# Editing an antibody Fv against a Haladaptatus DUF7344 domain-containing protein

Target, a DUF7344 domain-containing protein from Haladaptatus (residues unprefixed): MTNSPNVSDDTTAQLDQIFDILAHNHRRHALSYLIARDDGVASITELLECVGESAPDGVTGDTDSESTKNLQLSLTHIHLPKMDAAGIIDYDTRSETAHYHETRRLEQYLALAEKIGVQG

Starting Fv (heavy chain H:, light chain L:, each numbered sequentially): VH: EVQLVESGAEVKKPGASVKVSCKASGYTFTDYSIHWVRQAPGQRLEWMGWIATLLDYTKYSQKFQDRVTITRDTSASTAYMELSSLRSEDTAIYYCARTKSPGFFITLFGGLNALAYWGQGTLVTVSS VL: QSALTQPASVSGSPGQSITISCTGTSSDSGLFHFVSWFQQHPGKAPKLMLYDASRRASGVSSRFSGSKSGNTASLTISGLQAEDEADYYCSSAGSNNARVFGGGTKLTVL

Predicted starting complex, target first:
């Protein structure tokens, strides 16, 4: 009657969701920006400035309108919705804002991932 | 009440080292980062580095990276800054400062968090 | 490494408003959301007045306000009072996750 596997599966599923979210640098940069905000809220424009300024490693060409457009499309159609579906942010497409509300565990894993990446 | 209390003034000769302590109270020490900032007489504030106190991760100013070591002792809720190979131009007031928001982030976040609480400053004088 | 430019001094009379600018290079414009402003009286540690360009720190009077546009941030103090006489510093994140301070502005209240 009670779903004992749900407790174990919920813990594993939550962990898998966090690692899946952290598996992409644009999502890590967006989360780092949101976490830095005192209220955890940012507009899509602010996120685009932060993610684009962190400079895509593989982009060697100019930051032209095409590159900026592709980043905007992936952020608004892939990354933010994915983080919203995982319950890590609230993404309001009408106001074009994101609100971060997942805190301690995700932040610890994000910090560790960045430490490894910085040292490597 | 958040407080950062630094060690007392120091007088050093050129070539020596100095270690300044910053004892924190009124909050959970490992939840926040500590930055070190100095100010030579009549000069601007100059950032030296920071430590993520939970992870013992540090980031140093490129100017100071060869001479500065920032550490902490979590059991004493204390951060330390050691500056070696002192020169007369190292005469300054040395401040510790705690970030406004909790977190021990390493990348963009470490440099973005505002510095809300400051120690009283430690005067280090380097003279022959 | 980014440098932040502030005017060396600014003055005003009690009751007036003044504005202090803080300008980075064009490469810094995306970081200017996180500009902080500090007030420093002689012999005292800096005090955080504003963060995130426009948000007031706890206990700071609403006479202090901030804004940014591109790579320039501004601190405005309305209704100047004698105790506002101090040095004011802006600070921003710099390249490579460093923190940068401006050269400071001495505010004189006449």
């Amino acid at each position: 009657m009670t779903n004992s596997p749900n407790v174990s599966d919920d813990t594993t599923a939550q962990l898998d969701q966090i690692f899946d979210i952290l598996a992409h640098n644009h999502r890590r940069h967006a989360l780092s920006y949101l976490i830095a905000r005192d209220d955890g809220v940012a507009s899509i424009t602010e996120l685009l400035e932060c993610v684009g300024e962190s400079a895509p490693d593989g982009v060697t060409g100019d930051t032209d309108s095409e590159s900026t457009k592709n980043l905007q499309l992936s952020l608004t159609h892939i990354h933010l919705p994915k983080m919203d579906a995982a319950g890590i942010i609230d993404y309001d497409t009408r106001s074009e804002t994101a609100h971060y509300h997942e805190t301690r565990r995700l932040e610890q894993y994000l910090a560790l991932a960045e430490k490894i990446g910085v040292q490597g | 009440e958040v407080q950062l209390v630094e060690s007392g003034a120091e007088v050093k000769k050129p070539g020596a080292s100095v270690k300044v302590s910053c004892k924190a109270s009124g909050y959970t020490f490992t939840d926040y980062s500590i930055h070190w900032v100095r100010q030579a007489p009549g000069q601007r504030l100059e950032w030296m580095g920071w430590i993520a106190t939970l992870l013992d991760y540090t980031k140093y100013s490129q100017k100071f990276q060869d001479r500065v070591t920032i550490t902490r002792d979590t059991s004493a809720s204390t951060a330390y800054m050691e500056l070696s190979s002192l020169r007369s131009e190292d005469t300054a007031i040395y401040y510790c400062a705690r970030t406004k928001s909790p977190g021990f982030f390493i990348t963009l976040f470490g440099g973005l968090n505002a510095l809300a609480y400051w120690g009283q400053g430690t005067l280090v004088t380097v003279s022959s | 490494q980014s440098a932040l430019t502030q005017p060396a001094s600014v003055s005003g009379s009690p009751g007036q408003s003044i504005t202090i600018s803080c300008t980075g290079t064009s490469s810094d414009s995306g970081l200017f959301h996180f500009v902080s402003w500090f007030q420093q009286h002689p012999g005292k540690a800096p005090k955080l007045m504003l963060y995130d360009a426009s948000r007031r720190a706890s206990g700071v009077s609403s006479r202090f306000s901030g804004s940014k546009s591109g790579n320039t941030a501004s601190l405005t103090i309305s209704g100047l009072q004698a105790e506002d006489e101090a040095d004011y510093y802006c600070s921003s994140a710099g390249s490579n996750n460093a923190r940068v301070f401006g050269g400071g502005t001495k505010l004189t209240v006449l």

All the structures and effects described here rest on a model's assessment of the interface and were computed, not measured.

## 1. H:F104L, H:I106D and L:F34H

The starting Fv served as the first template. In CDR-H3, H:Phe104 lay against the target's Arg104 and Gln108, and H:Ile106 against Glu114. In CDR-L1, L:Phe34 covered Tyr33, Ala36 and Arg37.

Together, the edits were predicted to be harmful. The Fv could no longer be placed reliably, so there were no new contacts to interpret. Losing hydrophobic surface and introducing an aspartate near Glu114 may both have contributed.

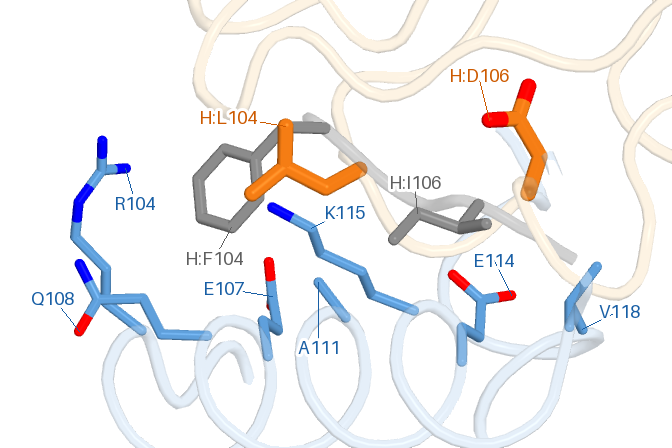
H:F104L and H:I106D near target Arg104, Gln108 and Glu114, with old side chains in gray, new ones in orange and target residues in blue. Here and below, any dashes link polar atoms that lie close in one sampled model; the text counts only contacts that most of the models share.

## 2. H:F104M, L:D28E and L:F34R

H:Phe104 and L:Phe34 were replaced differently, along with L:Asp28, which only grazed Glu53.

This design came out behind in the prediction, again without a trustworthy pose. An arginine at L:34 might have been repelled by Arg37, but the edits could not be separated.

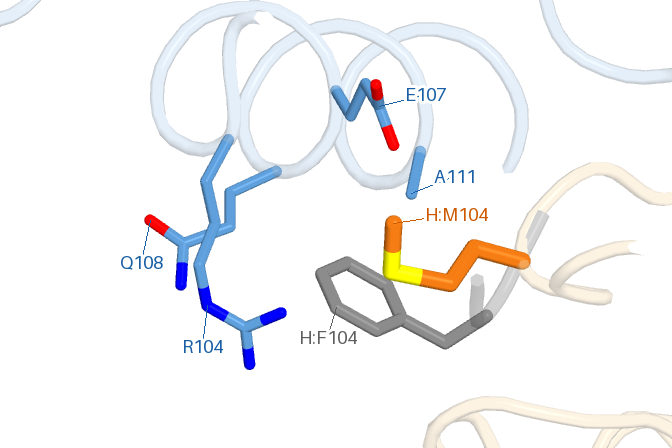
H:F104M with target Arg104, Glu107, Gln108 and Ala111.

## 3. H:P102R

H:Pro102, in CDR-H3, had no consistent contact with the target.

Predicted affinity rose, and this design became the template. The arginine lay along Glu102 and formed salt bridges with both it and Glu107, while H:Leu55 in CDR-H2 settled against Ala111, Leu112 and Lys115. A long cationic side chain probably suited this position because it could reach carboxylates that proline left unpaired.

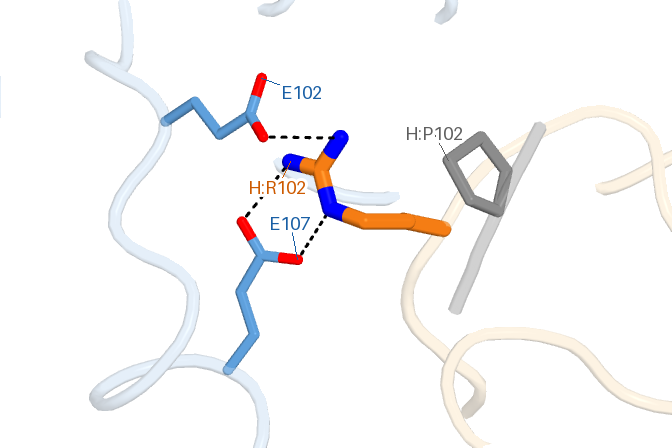
H:P102R with target Glu102 and Glu107.

## 4. H:F104Y

In the new template, H:Phe104 rested on the helical residue Ala111. The edit added a hydroxyl to its ring.

The change was predicted to be harmless but brought no gain, so the template stayed. Tyrosine lay against Glu107 and Gln108 instead, apparently trading one patch of helix surface for a comparable one.

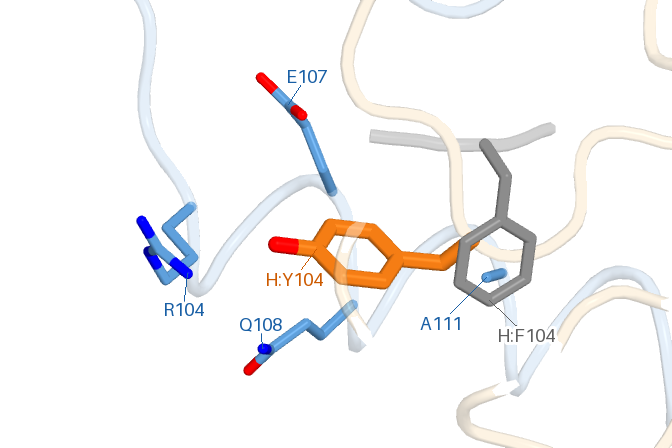
H:F104Y with target Glu107, Gln108 and Ala111, the old binder superimposed on the new pose.

## 5. H:L108R, L:G30F and L:Y51L

H:Leu108 in CDR-H3 touched His29 and Ala55, and L:Gly30 in CDR-L1 now had no stable partner. The framework residue L:Tyr51 leaned on Asp38 and hydrogen-bonded to it.

The combination was predicted to strengthen binding greatly, and all of it was carried forward. H:Arg108 hydrogen-bonded to the backbone of Cys50, L:Phe30 spread across Tyr33, Glu49, Cys50 and Glu53, and L:Leu51 stayed against Asp38 without the hydrogen bond. Nearby, L:His33 engaged Arg37 and Glu46. Burying surface with a new ring and bringing positive charge toward an acidic region were both plausible benefits, though neither was isolated.

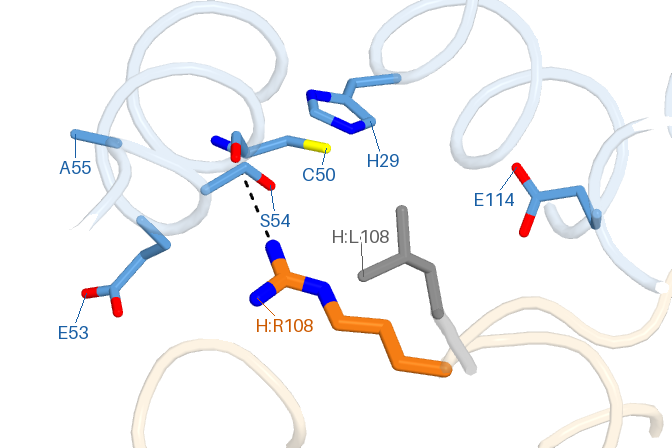
H:L108R with target His29, Cys50, Glu53 and Ala55.

## 6. H:R102A

H:Arg102 bridged Glu102 and Glu107 while lying against the like-charged Arg104.

Truncating it was computed to be unfavorable. Alanine merely brushed Ile35 and Glu107, and H:Phe104 lost its hold on Arg104 and Gln108. Read alongside design 3, this suggested that the salt bridges outweighed any repulsion from Arg104, and the template kept its arginine.

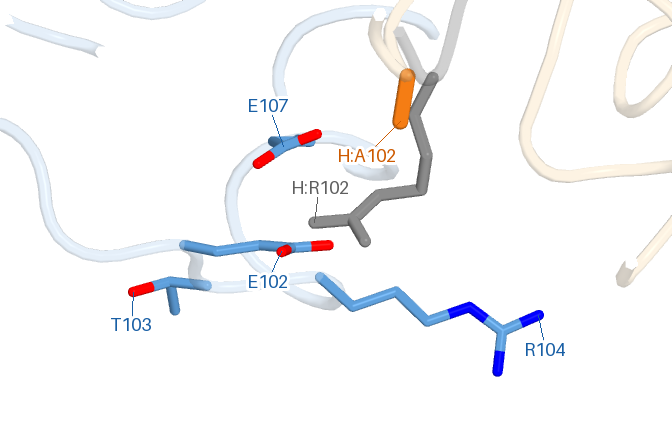
H:R102A with target Glu102, Arg104 and Glu107.

## 7. H:T107Q and L:D52Y

H:Thr107 sat at the edge of contact with Glu114. L:Asp52, in CDR-L2, lay against Arg37 and hydrogen-bonded to the backbone of Asp38.

Predicted affinity fell sharply, and neither edit was kept. Glutamine remained just as peripheral. Tyrosine contacted Arg37 and Asp38 and hydrogen-bonded to the backbone of Ala36 and Asp38, but L:His33 lost its backbone bond to Arg37. Replacing a small acid beside Arg37 with a bulky neutral ring may have been costly, although the glutamine could not be excluded as a cause.

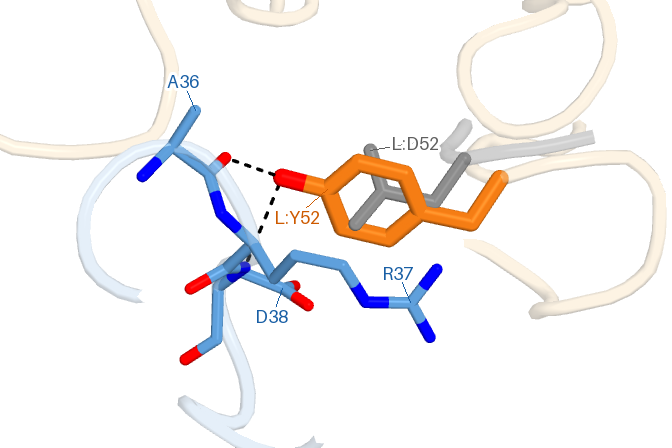
L:D52Y with target Ala36, Arg37 and Asp38.

## 8. H:N113K and L:H33N

H:Asn113 in CDR-H3 made no lasting target contact. L:His33 touched Tyr33 and Glu46, hydrogen-bonded to Glu49 and made a backbone hydrogen bond to Arg37.

The pair came out ahead in the prediction and became the template. L:Asn33 kept the Arg37 bond and gained a hydrogen bond to Tyr33, giving up the glutamate contacts. H:Lys113 only skimmed Ile35 and Ala36. Its charge might have complemented the acidic target at a distance, but the contacts offered no clear explanation.

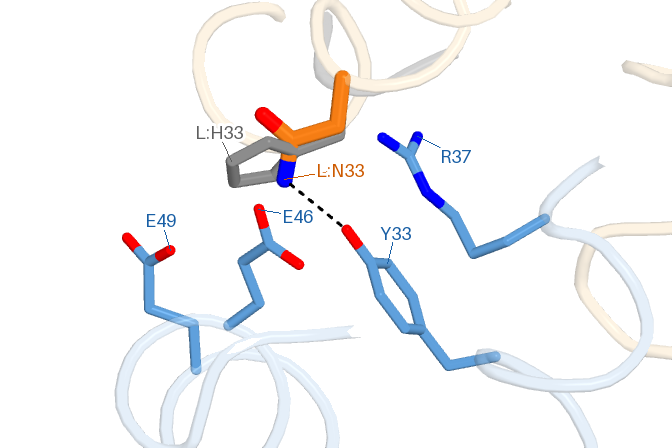
L:H33N with target Tyr33, Arg37, Glu46 and Glu49.

## 9. H:R102S, L:F30G and L:R55K

H:Arg102 paired with Glu102 and Glu107, and L:Phe30 covered Tyr33, Glu49 and Cys50. In CDR-L2, L:Arg55 formed salt bridges with Asp38 and Asp39.

These edits were predicted to weaken binding and were dropped. Serine and glycine scarcely reached the target, and lysine paired with Asp38 alone. New interactions with Glu49, from L:Asn33 and L:Lys68, evidently did not compensate. Given design 6, losing H:Arg102 probably accounted for at least part of the decline.

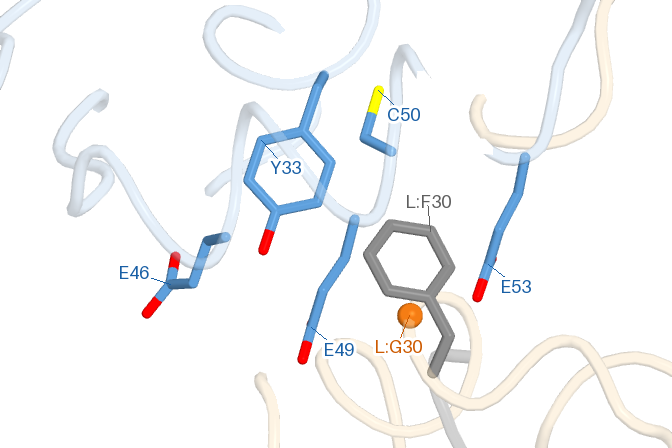
L:F30G with target Tyr33, Glu49, Cys50 and Glu53.

## 10. H:F105S

H:Phe105, in CDR-H3, made hydrophobic contact with Ile35 and Ala111.

Predicted affinity held about level, and the template was unchanged. Serine hydrogen-bonded to Glu114, while H:Tyr57 lost contact with Val118 and H:Phe109 with Ala36. Either the polar bond offset the lost packing, or the ring had contributed less than its size suggested.

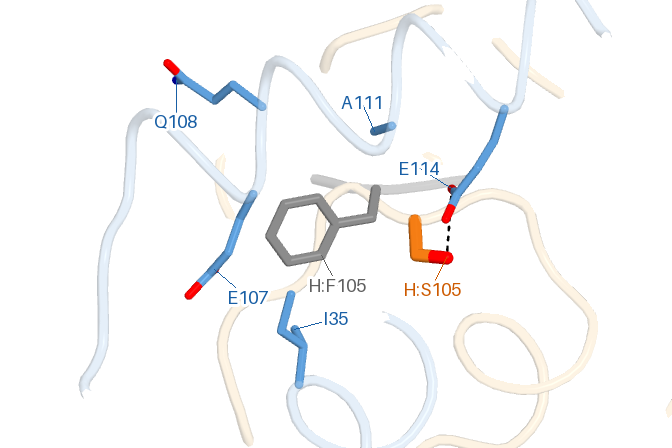
H:F105S with target Ile35, Ala111 and Glu114.

## 11. H:F104K and L:N33H

H:Phe104 lay across Arg104, Glu107 and Gln108, and L:Asn33 hydrogen-bonded to Tyr33 and Arg37.

The design came out roughly even in the prediction and was not adopted. Histidine recovered its earlier contacts with Glu46 and Glu49. Lysine sat near the like-charged Arg104, and the pose shifted: H:Asp31 lost its salt bridge to Arg104, and H:Leu55 its bond to Lys115. Fresh packing by H:Phe105 on Arg104 and by H:Thr107 on Leu110 and Ala111 may have balanced those losses.

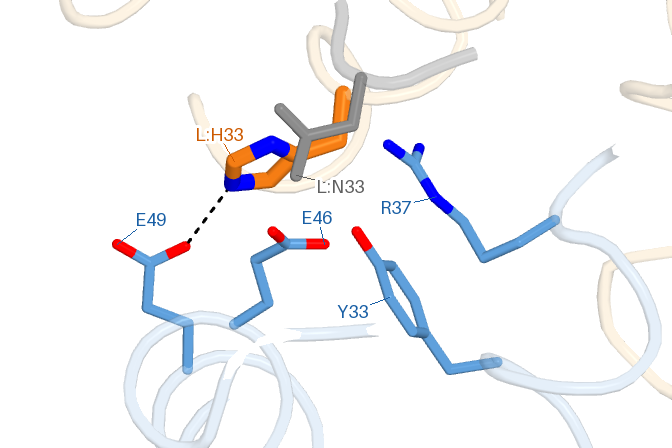
L:N33H with target Tyr33, Arg37, Glu46 and Glu49.

## 12. H:Y57N and L:L51Y

H:Tyr57 in CDR-H2 rested on Val118, and L:Leu51 on Asp38.

The pair was computed to be unfavorable, leaving the template in place. Asparagine found no steady partner. The restored L:Tyr51 touched Asp38 without its original hydrogen bond, and H:Lys100 lost its salt bridge to that aspartate, which instead hydrogen-bonded to H:Ser101 and H:Ala114. Either the lost contact with Val118 or the rearrangement around Asp38 could have been responsible.

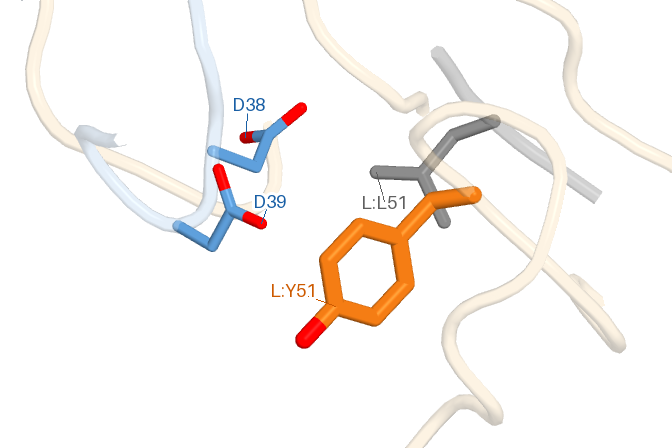
L:L51Y with target Asp38 and Asp39.

## 13. H:F109P and L:F34Y

H:Phe109 in CDR-H3 nestled among Ser32, Tyr33, Ala36 and Cys50. L:Phe34 covered the overlapping patch of Tyr33, Ala36 and Arg37.

This design was predicted to be very harmful and was set aside. Tyrosine kept the partners of L:Phe34, but proline reached only Ala36. Asp38 also lost its salt bridges to H:Lys100 and L:Arg55 and ended up near the like-charged L:Asp52. Proline seemed the likelier cause, since it removed a large ring and constrained the loop backbone, but it was not tested alone.

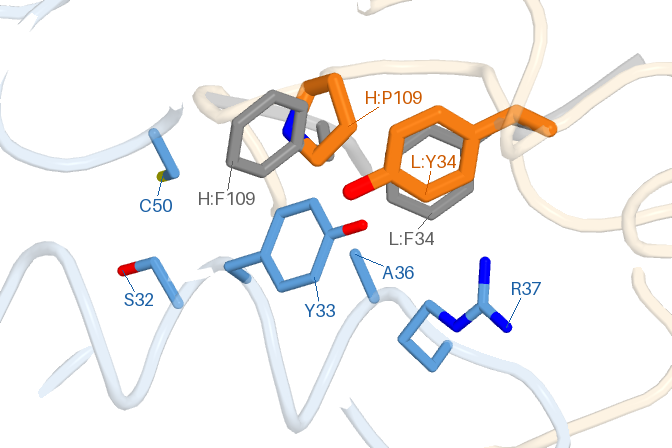
H:F109P and L:F34Y with target Ser32, Tyr33, Ala36, Arg37 and Cys50.

## 14. H:L55V and L:F34W

H:Leu55 fitted against Ala111, Leu112 and Lys115, with a backbone hydrogen bond to Lys115. L:Phe34 still lay over Tyr33, Ala36 and Arg37.

The pair came out far behind in the prediction, and the template stood. The shorter valine lost only Leu112, and tryptophan kept the same partners as phenylalanine. Such modest contact changes did not explain so large a drop, though poorer hydrophobic fit at either site was possible.

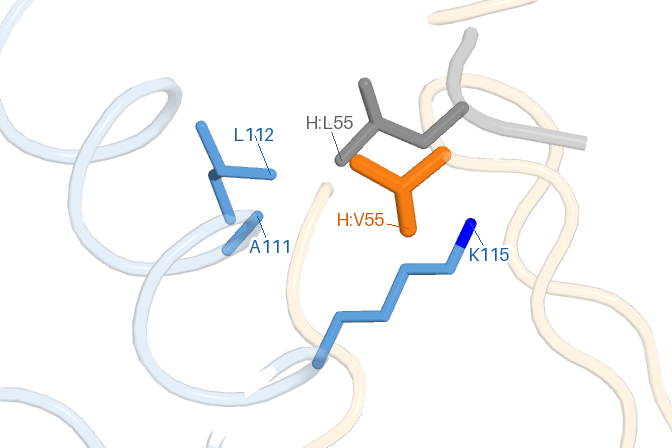
H:L55V with target Ala111, Leu112 and Lys115.

## 15. H:F105S, L:S29I and L:F30G

H:Phe105 touched Ile35 and Ala111, L:Ser29 had no regular target contact, and L:Phe30 lay over Tyr33, Glu49 and Cys50.

Predicted affinity fell, so the edits were discarded. Serine again bonded to Glu114, while neither isoleucine nor glycine held the target. L:Leu31 and L:Phe32 partly took over the vacated surface. Because H:F105S had been neutral alone, the CDR-L1 edits were the likelier cause, particularly the loss of the L:Phe30 ring.

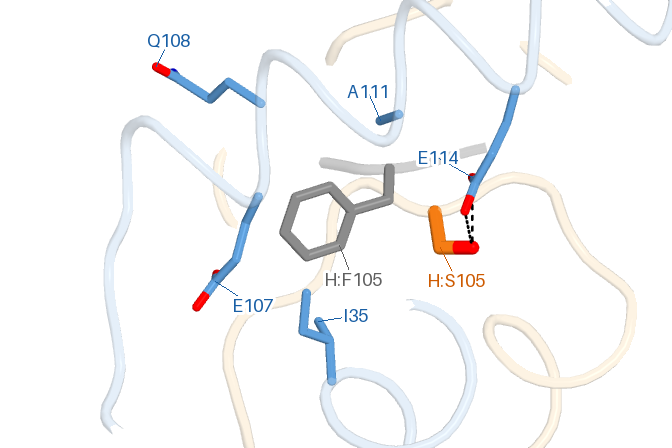
H:F105S with target Ile35, Ala111 and Glu114.

## 16. H:F104K

H:Phe104, lying across Arg104, Glu107 and Gln108, was now changed to lysine on its own.

The edit was predicted to be harmless, with no gain to carry forward. The pose shifted again, with lysine near Arg104. H:Asp31 and H:Leu55 lost contacts as before, while H:Thr107 gained Leu110 and Ala111 and H:Arg108 bonded to His29. The interface apparently absorbed the charge by rearranging. The similar result in design 11 implied that histidine and asparagine were nearly interchangeable at L:33, at least alongside this lysine.

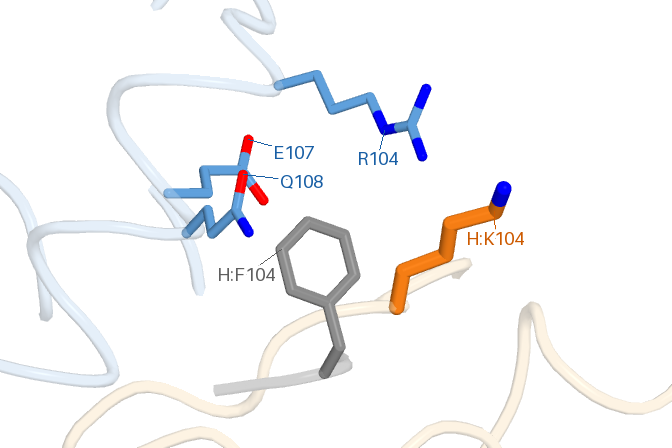
H:F104K with target Arg104, Glu107 and Gln108.

## The best design and what the predictions favored

Design 8 was the best overall, far ahead of the starting Fv in the prediction and with a confidently modelled interface. It carried H:P102R, H:L108R, H:N113K, L:G30F, L:H33N and L:Y51L.

Final Fv: VH: EVQLVESGAEVKKPGASVKVSCKASGYTFTDYSIHWVRQAPGQRLEWMGWIATLLDYTKYSQKFQDRVTITRDTSASTAYMELSSLRSEDTAIYYCARTKSRGFFITRFGGLKALAYWGQGTLVTVSS VL: QSALTQPASVSGSPGQSITISCTGTSSDSFLFNFVSWFQQHPGKAPKLMLLDASRRASGVSSRFSGSKSGNTASLTISGLQAEDEADYYCSSAGSNNARVFGGGTKLTVL

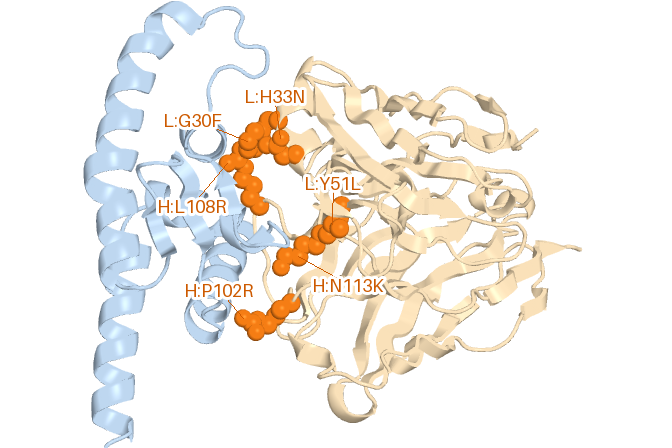
The final complex, with the target in pale blue, the binder in pale orange and side chains that differ from the start as orange spheres.

The predictions favored positive charge facing the target's acidic residues. The clearest case, supported by single edits, was arginine at H:102 reaching Glu102 and Glu107. H:Lys100 and L:Arg55 served the Asp38–Asp39 loop, and H:Arg108 bonded to the Cys50 backbone. Conversely, H:Asp31 and L:Asp52 answered the basic Arg104 and Arg37.

They also favored phenylalanines at H:109, L:30 and L:34 over the surface around Tyr33, Ala36 and Cys50, with H:Leu55 and H:Tyr57 along the helix from Ala111 to Val118. Leucine at L:51 was preferred in both designs that compared it with tyrosine. These preferences all came from combined edits and were less certain. H:104 tolerated tyrosine or lysine, and H:105 serine, without predicted gain.

The changes to avoid, on these predictions, were short side chains at H:102 and, more tentatively, glycine at L:30, proline at H:109, a bulky ring at L:52 and smaller residues at H:55 or H:57. Every design that replaced L:Phe34 also came out behind, even when the substitute was another aromatic.